# Fitting a helical minibinder to a PAS fold sheet

A β-sheet poses an awkward chemical problem for a binder. Most of its backbone hydrogen bonds are already satisfied, so a partner has to work largely with side chains, covering the greasy ones without stranding their polar neighbours away from water. The site here, on a PAS fold protein from Nereida ignava, mixed leucine, valine, isoleucine and methionine with arginine, histidine and polar loops.

Target sequence: MDLMMDETNLSVEILETDGRIIRENNMSQSHFGVGERKGLHWEMLWPASVREAIAAAICSSADGLTVRVEHKRVDSSGVSRLWAAVLAPITYGPDDITAIMVVSHPQSANQPV

Starting binder, 83 residues: MSEAESIARALFAGLVSAAKSSEESADGFDVEVFRNFLQDNFGFDKKEIKRVVRRIKEEVKKNKDKLSEDKLKYIEKQLKKLE

In silico complex, binder last:
Amino acid sequence: MDLMMDETNLSVEILETDGRIIRENNMSQSHFGVGERKGLHWEMLWPASVREAIAAAICSSADGLTVRVEHKRVDSSGVSRLWAAVLAPITYGPDDITAIMVVSHPQSANQPV
Amino acid sequence: MSEAESIARALFAGLVSAAKSSEESADGFDVEVFRNFLQDNFGFDKKEIKRVVRRIKEEVKKNKDKLSEDKLKYIEKQLKKLE
């Protein structure tokens, strides 16, 4: 049972530096489906037409950059919306990037695309 | 850079992105969701979360010229919920 706190429409994932999903919040599960996604590559959650661009954004974030990507996605309810995601490196000590944090949200208020 | 600081910068970037997209809908960035996320995933206590919030506020100050006044007010309102 999900709590009312999931009403923010924000998905958060923690990725390994190669893009595999380590953790996700309840909102990510609400938007994109209940199930075991740990270990799947995050770019696979996007339409095939943009997976190469999403994988490049993951690589850029693993190299130390904060990157924003934007594209249509279909959520678990079948609704297509424009989504934005921000990918940023998580560091442990200098020069030691250990993970990527991703924050995603619908870009268009109230308008399916 | 510490783990807490890198998390704060990531959350700030996500907060800015969400604030830009939410101008019409009242669907804003809710930092209480991220507070619970930090507790559940990194074991942060209340002092560590206050430090993350303070660091996000510093990032807001550094970037205030890039944000509209309404978005700044929205972001600052959300950050007060964590305090």

All structures and binding outcomes described here were computed rather than measured. At each step, a script made one or more substitutions in the current lead, the best binder up to that point.

## Step 1: Glu3→Ala

Predicted affinity was essentially unchanged, and the starting design remained the current lead. The binder's Glu3 had made a backbone-to-backbone hydrogen bond with target Thr91, which alanine preserved. Ala3 also leaned on target Tyr92, and binder Val33 met target Asn25, without a clear benefit.

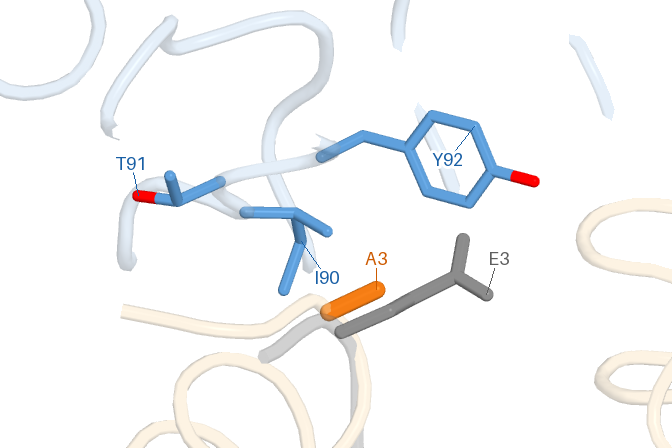
Glu3→Ala beside target Ile90, Thr91 and Tyr92, with the old side chain in gray, the new one in orange and target residues in blue. Dashes in these pictures mark polar contacts in a single prediction; the text goes by what most predictions agree on, which may be fewer bonds.

## Step 2: Phe29→Leu + Asp30→Phe + Phe34→Trp

These substitutions left predicted stability about level and were not kept. Leu29 retained the contact with target Leu10, Phe30 settled against target Glu7 and Thr8, and position 34 exchanged target Val12 for Leu10. Binder Met1 lost its backbone hydrogen bond to target Thr91, so gains and losses may have cancelled.

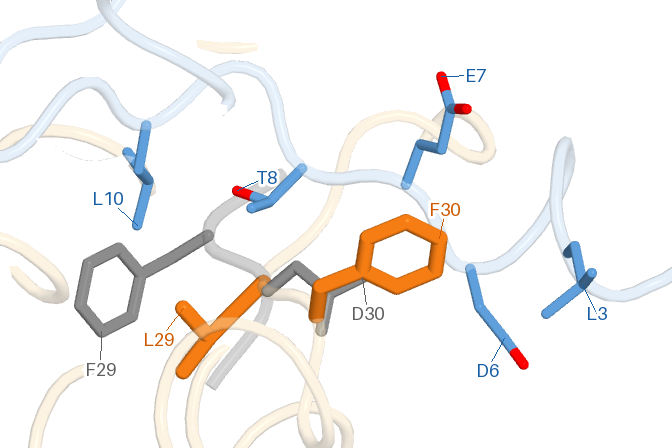
Asp30→Phe and Phe29→Leu near target Glu7, Thr8 and Leu10, with the old binder overlaid on the new pose.

## Step 3: Ala18→Met + Ser25→Thr + Phe29→Tyr

Predicted affinity held steady, so the current lead stayed. Met18 kept alanine's contact with target His105 and also reached Leu10. However, binder position 25 let go of target Ala109, and the ring at 29 moved from target Leu10 to Thr8. The individual effects could not be separated.

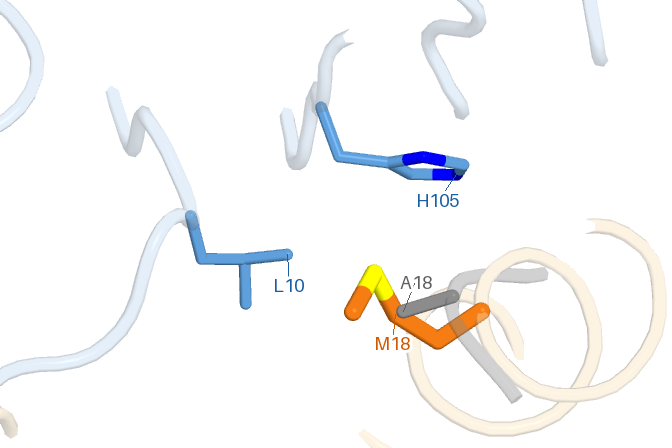
Ala18→Met with target Leu10 and His105.

## Step 4: Gly14→Ala

This substitution was predicted to stabilize the complex and entered the current lead. Gly14, in the binder's first helix, had only grazed target Val86 and Val103, whereas alanine rested against Val103. Its methyl group probably filled a small hydrophobic gap, and alanine also favors a helix more than glycine does. The gain came although binder Ile7 lost contact with target Ile90, and binder Leu11 with target Met101.

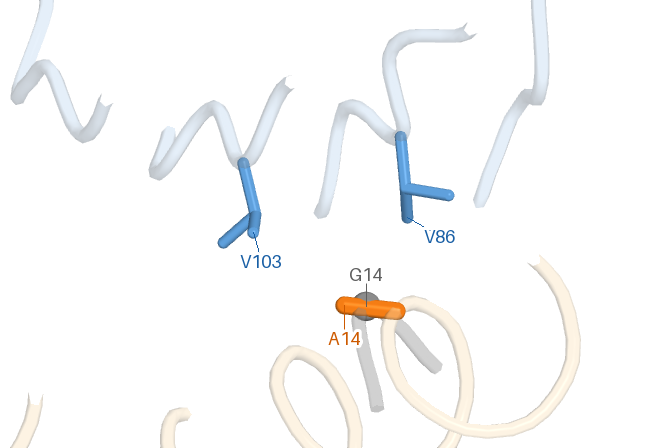
Gly14→Ala with target Val86 and Val103.

## Step 5: Ser6→Asn

Predicted affinity fell sharply, and serine was retained. From the first helix, Ser6 had sat against target Ile90 and hydrogen-bonded to the backbone of Thr91. The variant could not be placed reliably, leaving its contacts unknown. Asparagine is also polar, but its longer, bulkier side chain may not have fitted so close to the strand.

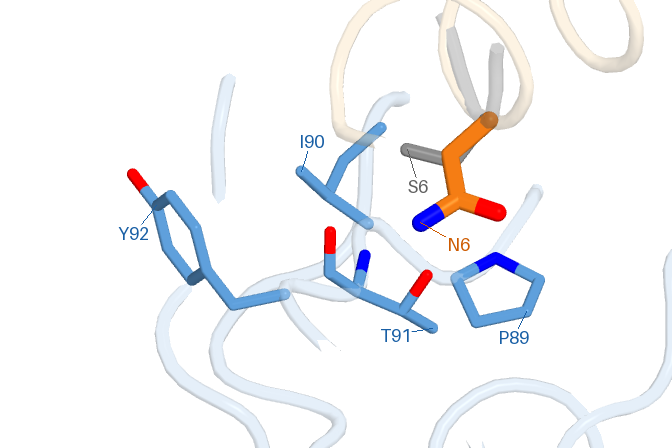
Ser6→Asn overlaid on the earlier pose, with target Pro89, Ile90, Thr91 and Tyr92.

## Step 6: Met1→Leu + Phe42→Tyr

The pair was predicted to destabilize the complex and was dropped. Leu1 lacked the backbone hydrogen bond to target Thr91. In the binder's second helix, Phe42 had touched target Ile14 and Met101, while tyrosine kept only Ile14, perhaps because a hydroxyl suited that greasy patch poorly. A new contact between binder Asp30 and target Thr8 did not compensate.

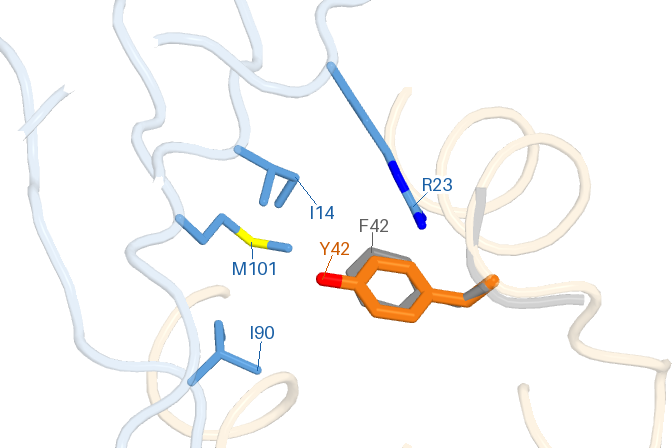
Phe42→Tyr among target Ile14, Arg23, Ile90 and Met101.

## Step 7: Glu3→Asp + Ala10→Asn + Phe29→Asp

A large fall in predicted affinity ruled this variant out. Binder Glu3, Ala10 and Phe29 had rested on target Tyr92, Met101 and Leu10, respectively, and no trustworthy pose emerged for their replacements. Setting an amide and a carboxylate against hydrophobic side chains was a plausible cause, though no single substitution could be blamed.

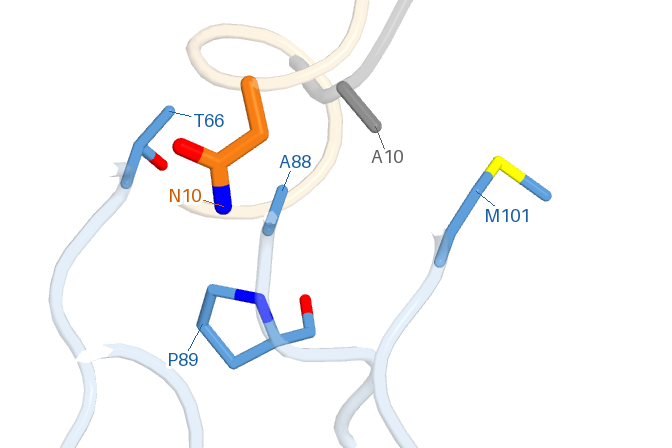
Ala10→Asn overlaid on the earlier pose, with target Thr66, Ala88, Pro89 and Met101.

## Step 8: Ala18→Met + Ser22→Ala

Predicted affinity rose substantially, and both first-helix substitutions joined the current lead. Met18 spanned target Leu10 and His105, giving up the backbone hydrogen bond that Ala18 had made to His105. Ala22, like serine, only brushed the target. Elsewhere, binder Ser6, Ile7 and Phe29 gained packing against target Thr91, Ile90 and His105, respectively.

Methionine's flexible, nonpolar chain plausibly covered more of the sheet. Yet it had made the same contacts in step 3 with no net gain, so the accompanying substitutions or the presence of Ala14 probably mattered too.

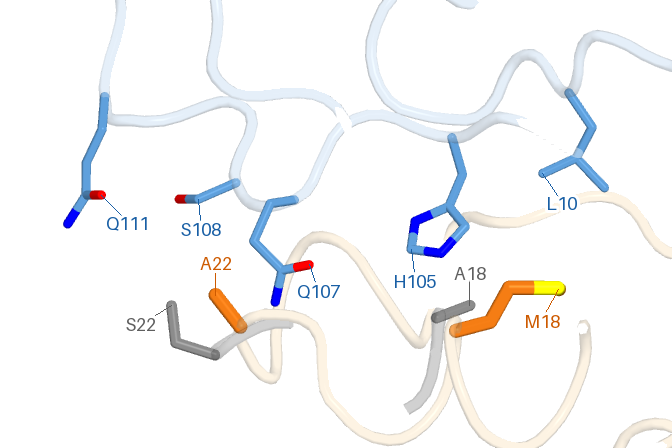
Ala18→Met and Ser22→Ala with target Leu10, His105, Gln107 and Ser108.

## Step 9: Met1→Tyr + Lys20→Glu

Together these were predicted to destabilize the complex greatly, and neither was kept. Tyr1 lost the backbone hydrogen bond to target Thr91. Glu20 offered an opposite charge to target Arg68 but formed no salt bridge. The packing that binder Ser6, Ile7 and Phe29 had just gained disappeared, although binder Glu3 now hydrogen-bonded to target Tyr92.

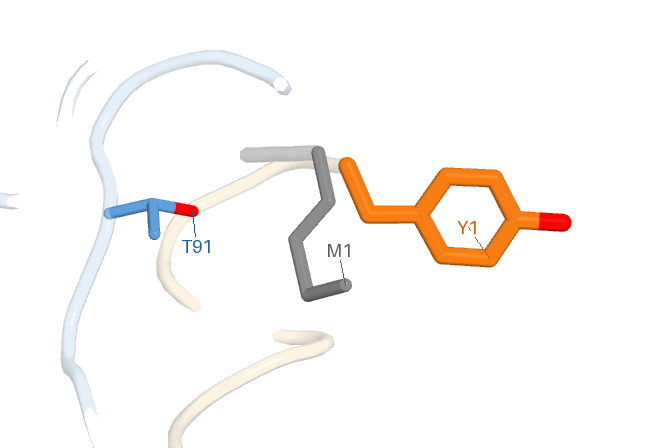
Met1→Tyr with target Thr91.

## Step 10: Met1→Ser + Val33→Ala + Phe34→Leu

Predicted affinity fell steeply, leaving the current lead in place. In the binder's second helix, Val33 had covered target Leu10, and Phe34 both Leu10 and Val103. Their smaller replacements held no lasting contact, and neither did Ser1. Uncovering the hydrophobic patch probably hurt, but the bond to target Thr91 vanished at the same time.

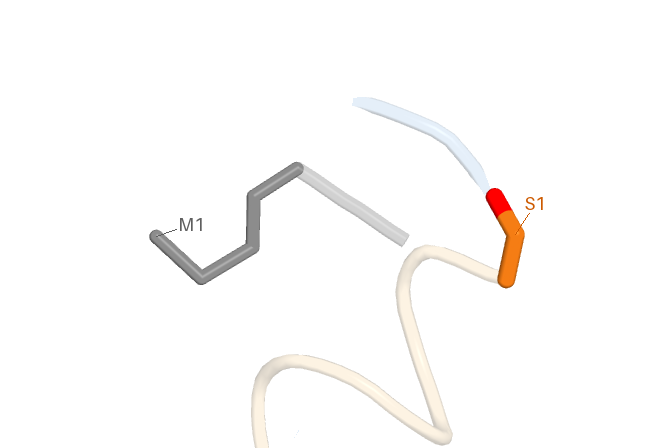
Met1→Ser with the old binder overlaid on the new pose and no target residue near enough to draw.

## Step 11: Asp30→Asn

This conservative substitution was predicted to be strongly destabilizing and was discarded. Asp30, in the binder's loop, had merely skimmed target Thr8 and Leu10, so losing those contacts hardly explained the result. Binder Ser21, Phe29 and Phe37 also parted from target Gln107, His105 and Glu24, respectively, suggesting an indirect effect. A strict need for charge seemed unlikely, since phenylalanine had been tolerated here in step 2.

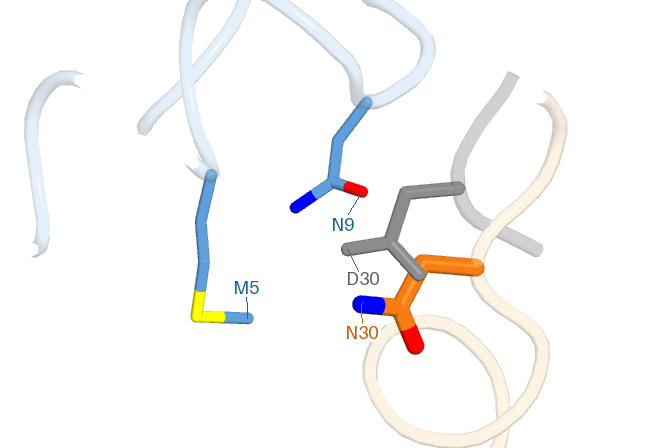
Asp30→Asn with target Met5 and Asn9.

## Step 12: Glu3→Arg + Glu24→Lys + Phe29→Trp

Predicted affinity fell, and the variant was set aside. Arg3 made a salt bridge with target Asp96 and a hydrogen bond to the Gly93 backbone, while Lys24 found no steady partner. Trp29 lay on target Thr8 and Leu10, losing phenylalanine's contacts with His105 and Pro106. The binder shifted, and its Phe37 left target Ile14 and Glu24. The lost packing may have outweighed the new polar bonds.

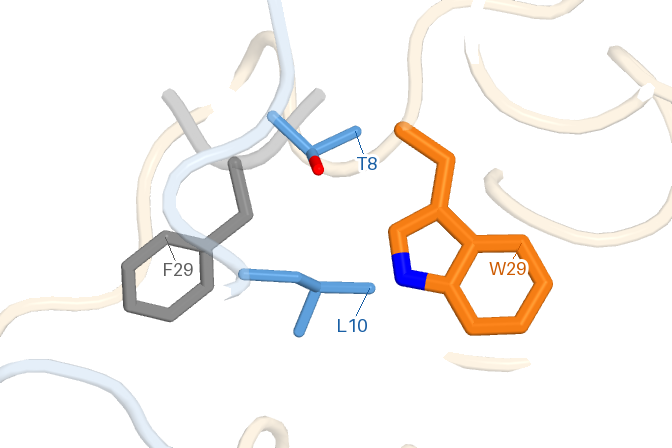
Phe29→Trp near target Thr8 and Leu10, with the old binder overlaid on the new pose.

## Step 13: Lys20→Pro + Glu24→Lys

The complex was predicted to be far less stable, so the current lead stood. Both original residues had been peripheral, near target Arg68 and Asn110, and the variant had no dependable pose. Proline lacks the backbone NH used in helical hydrogen bonding and may have distorted the first helix, though its effect was not isolated.

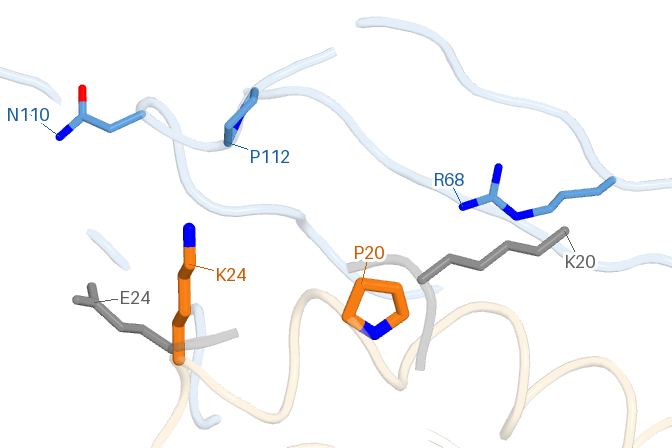
Lys20→Pro and Glu24→Lys with target Arg68, Asn110 and Pro112.

## Step 14: Met1→Ser + Met18→Tyr

Predicted affinity fell a long way, and both methionines stayed. No reliable placement was found for the variant. A rigid aromatic ring may have fitted poorly where Met18 had lain across target Leu10 and His105, but Ser1 had also been part of the large loss in step 10.

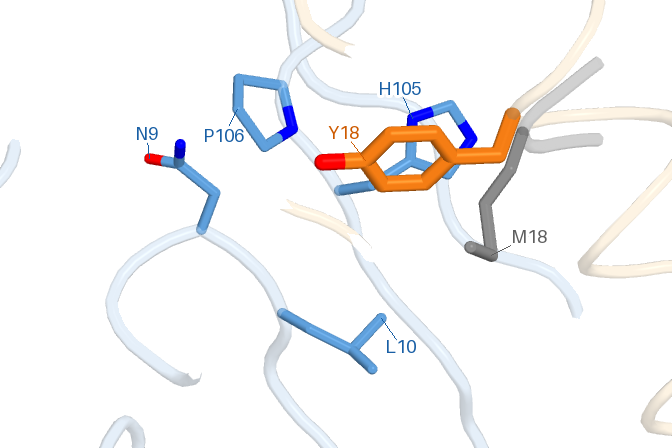
Met18→Tyr with target Asn9, Leu10, His105 and Pro106.

## Step 15: Gly28→Lys + Phe29→Tyr + Glu58→Arg

This combination was predicted to stabilize the complex and became the current lead. Tyr29 preserved the ring's packing against target Leu10, His105 and Pro106 while adding hydrogen bonds to His105 and the Pro106 backbone. Neighbouring Lys28 only grazed the target, and Arg58, in the third helix, made no lasting contact. Binder Glu3 also bonded to the target's Gly93 backbone, and binder Phe42 reached target Tyr92.

The tyrosine hydroxyl offered a plausible explanation but was never tested alone. It had made neither bond in step 3, suggesting that its value depended on the surrounding residues.

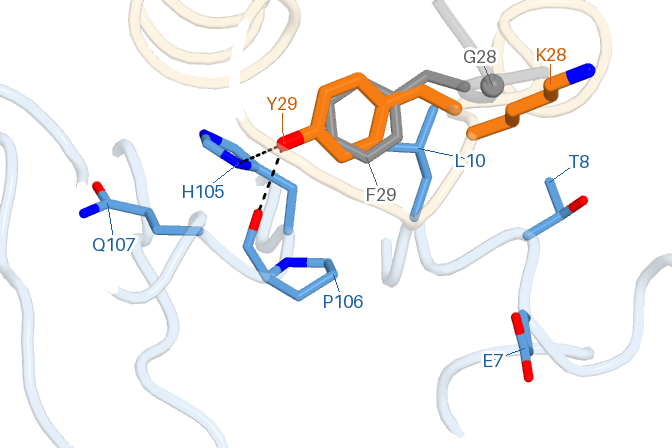
Phe29→Tyr and Gly28→Lys with target Glu7, Thr8, Leu10, His105 and Pro106.

## Step 16: Glu24→Asp + Asp27→Pro + Phe37→Tyr

Predicted affinity fell heavily, and none of these was adopted. Binder position 24 lost its backbone hydrogen bond to target Ser108. Tyr37 kept target Val12, Ile14, Asn25 and Met101 but lost Glu13 and Glu24. Pro27, like the aspartate before it, had no steady contact, yet it may have reshaped the loop, where binder Tyr29 stopped packing against target Pro106.

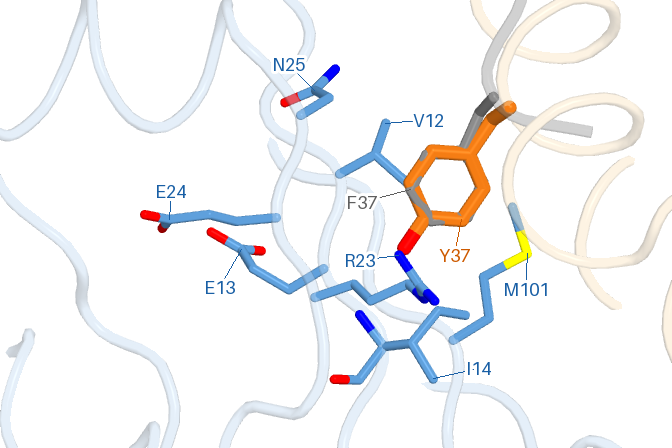
Phe37→Tyr with target Val12, Glu13, Ile14, Glu24, Asn25 and Met101.

## The resulting design

The best design came from step 15 and carried Gly14→Ala + Ala18→Met + Ser22→Ala + Gly28→Lys + Phe29→Tyr + Glu58→Arg. Its predicted affinity was far above that of the starting binder, and its interface was modelled with confidence.

Final sequence: MSEAESIARALFAALVSMAKSAEESADKYDVEVFRNFLQDNFGFDKKEIKRVVRRIKREVKKNKDKLSEDKLKYIEKQLKKLE

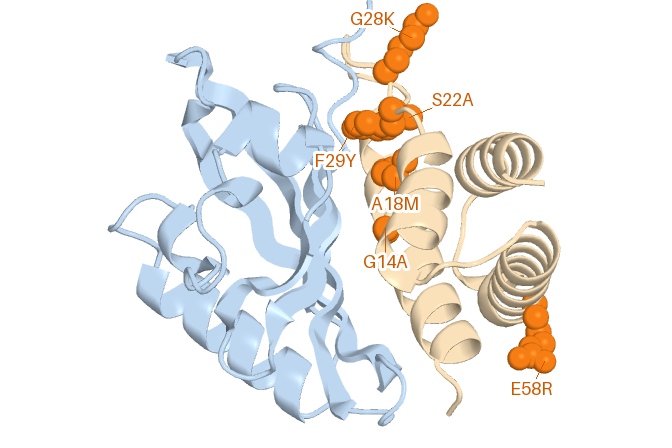
The whole final complex, with the target in pale blue, the binder in pale orange and side chains that differ from the start as orange spheres.

## What this target wants from a binder

The predictions favored small side chains where the first helix lay close to the sheet: Ser6 bonding to the backbone of target Thr91, Ala10 against target Met101, and Ala14 against target Val103. Positions 6 and 14 had the cleanest evidence, each having been changed alone. Binder Ile7 and Leu11 added hydrophobic cover over target Met101, and binder Ser17 hydrogen-bonded to target Arg68 and His105.

Around target Leu10 and His105, the favored design used larger side chains, with a flexible methionine at 18 and a tyrosine at 29 that could both pack and hydrogen-bond. Each arrived alongside other substitutions. The second helix supplied nonpolar bulk through Val33, Phe34, Phe37 and Phe42, covering target Leu10, Val12, Ile14, Met101 and Val103.

The predictions argued against asparagine at binder positions 6 and 30. With less certainty, because the changes came in groups, they also disfavored replacing Met1, shrinking 33 and 34, putting asparagine at 10 or aspartate or tryptophan at 29, placing tyrosine at 18, 37 or 42, and introducing proline at 20 or 27. Overall, they favored close nonpolar packing, with polar bonds added where that packing stayed largely intact.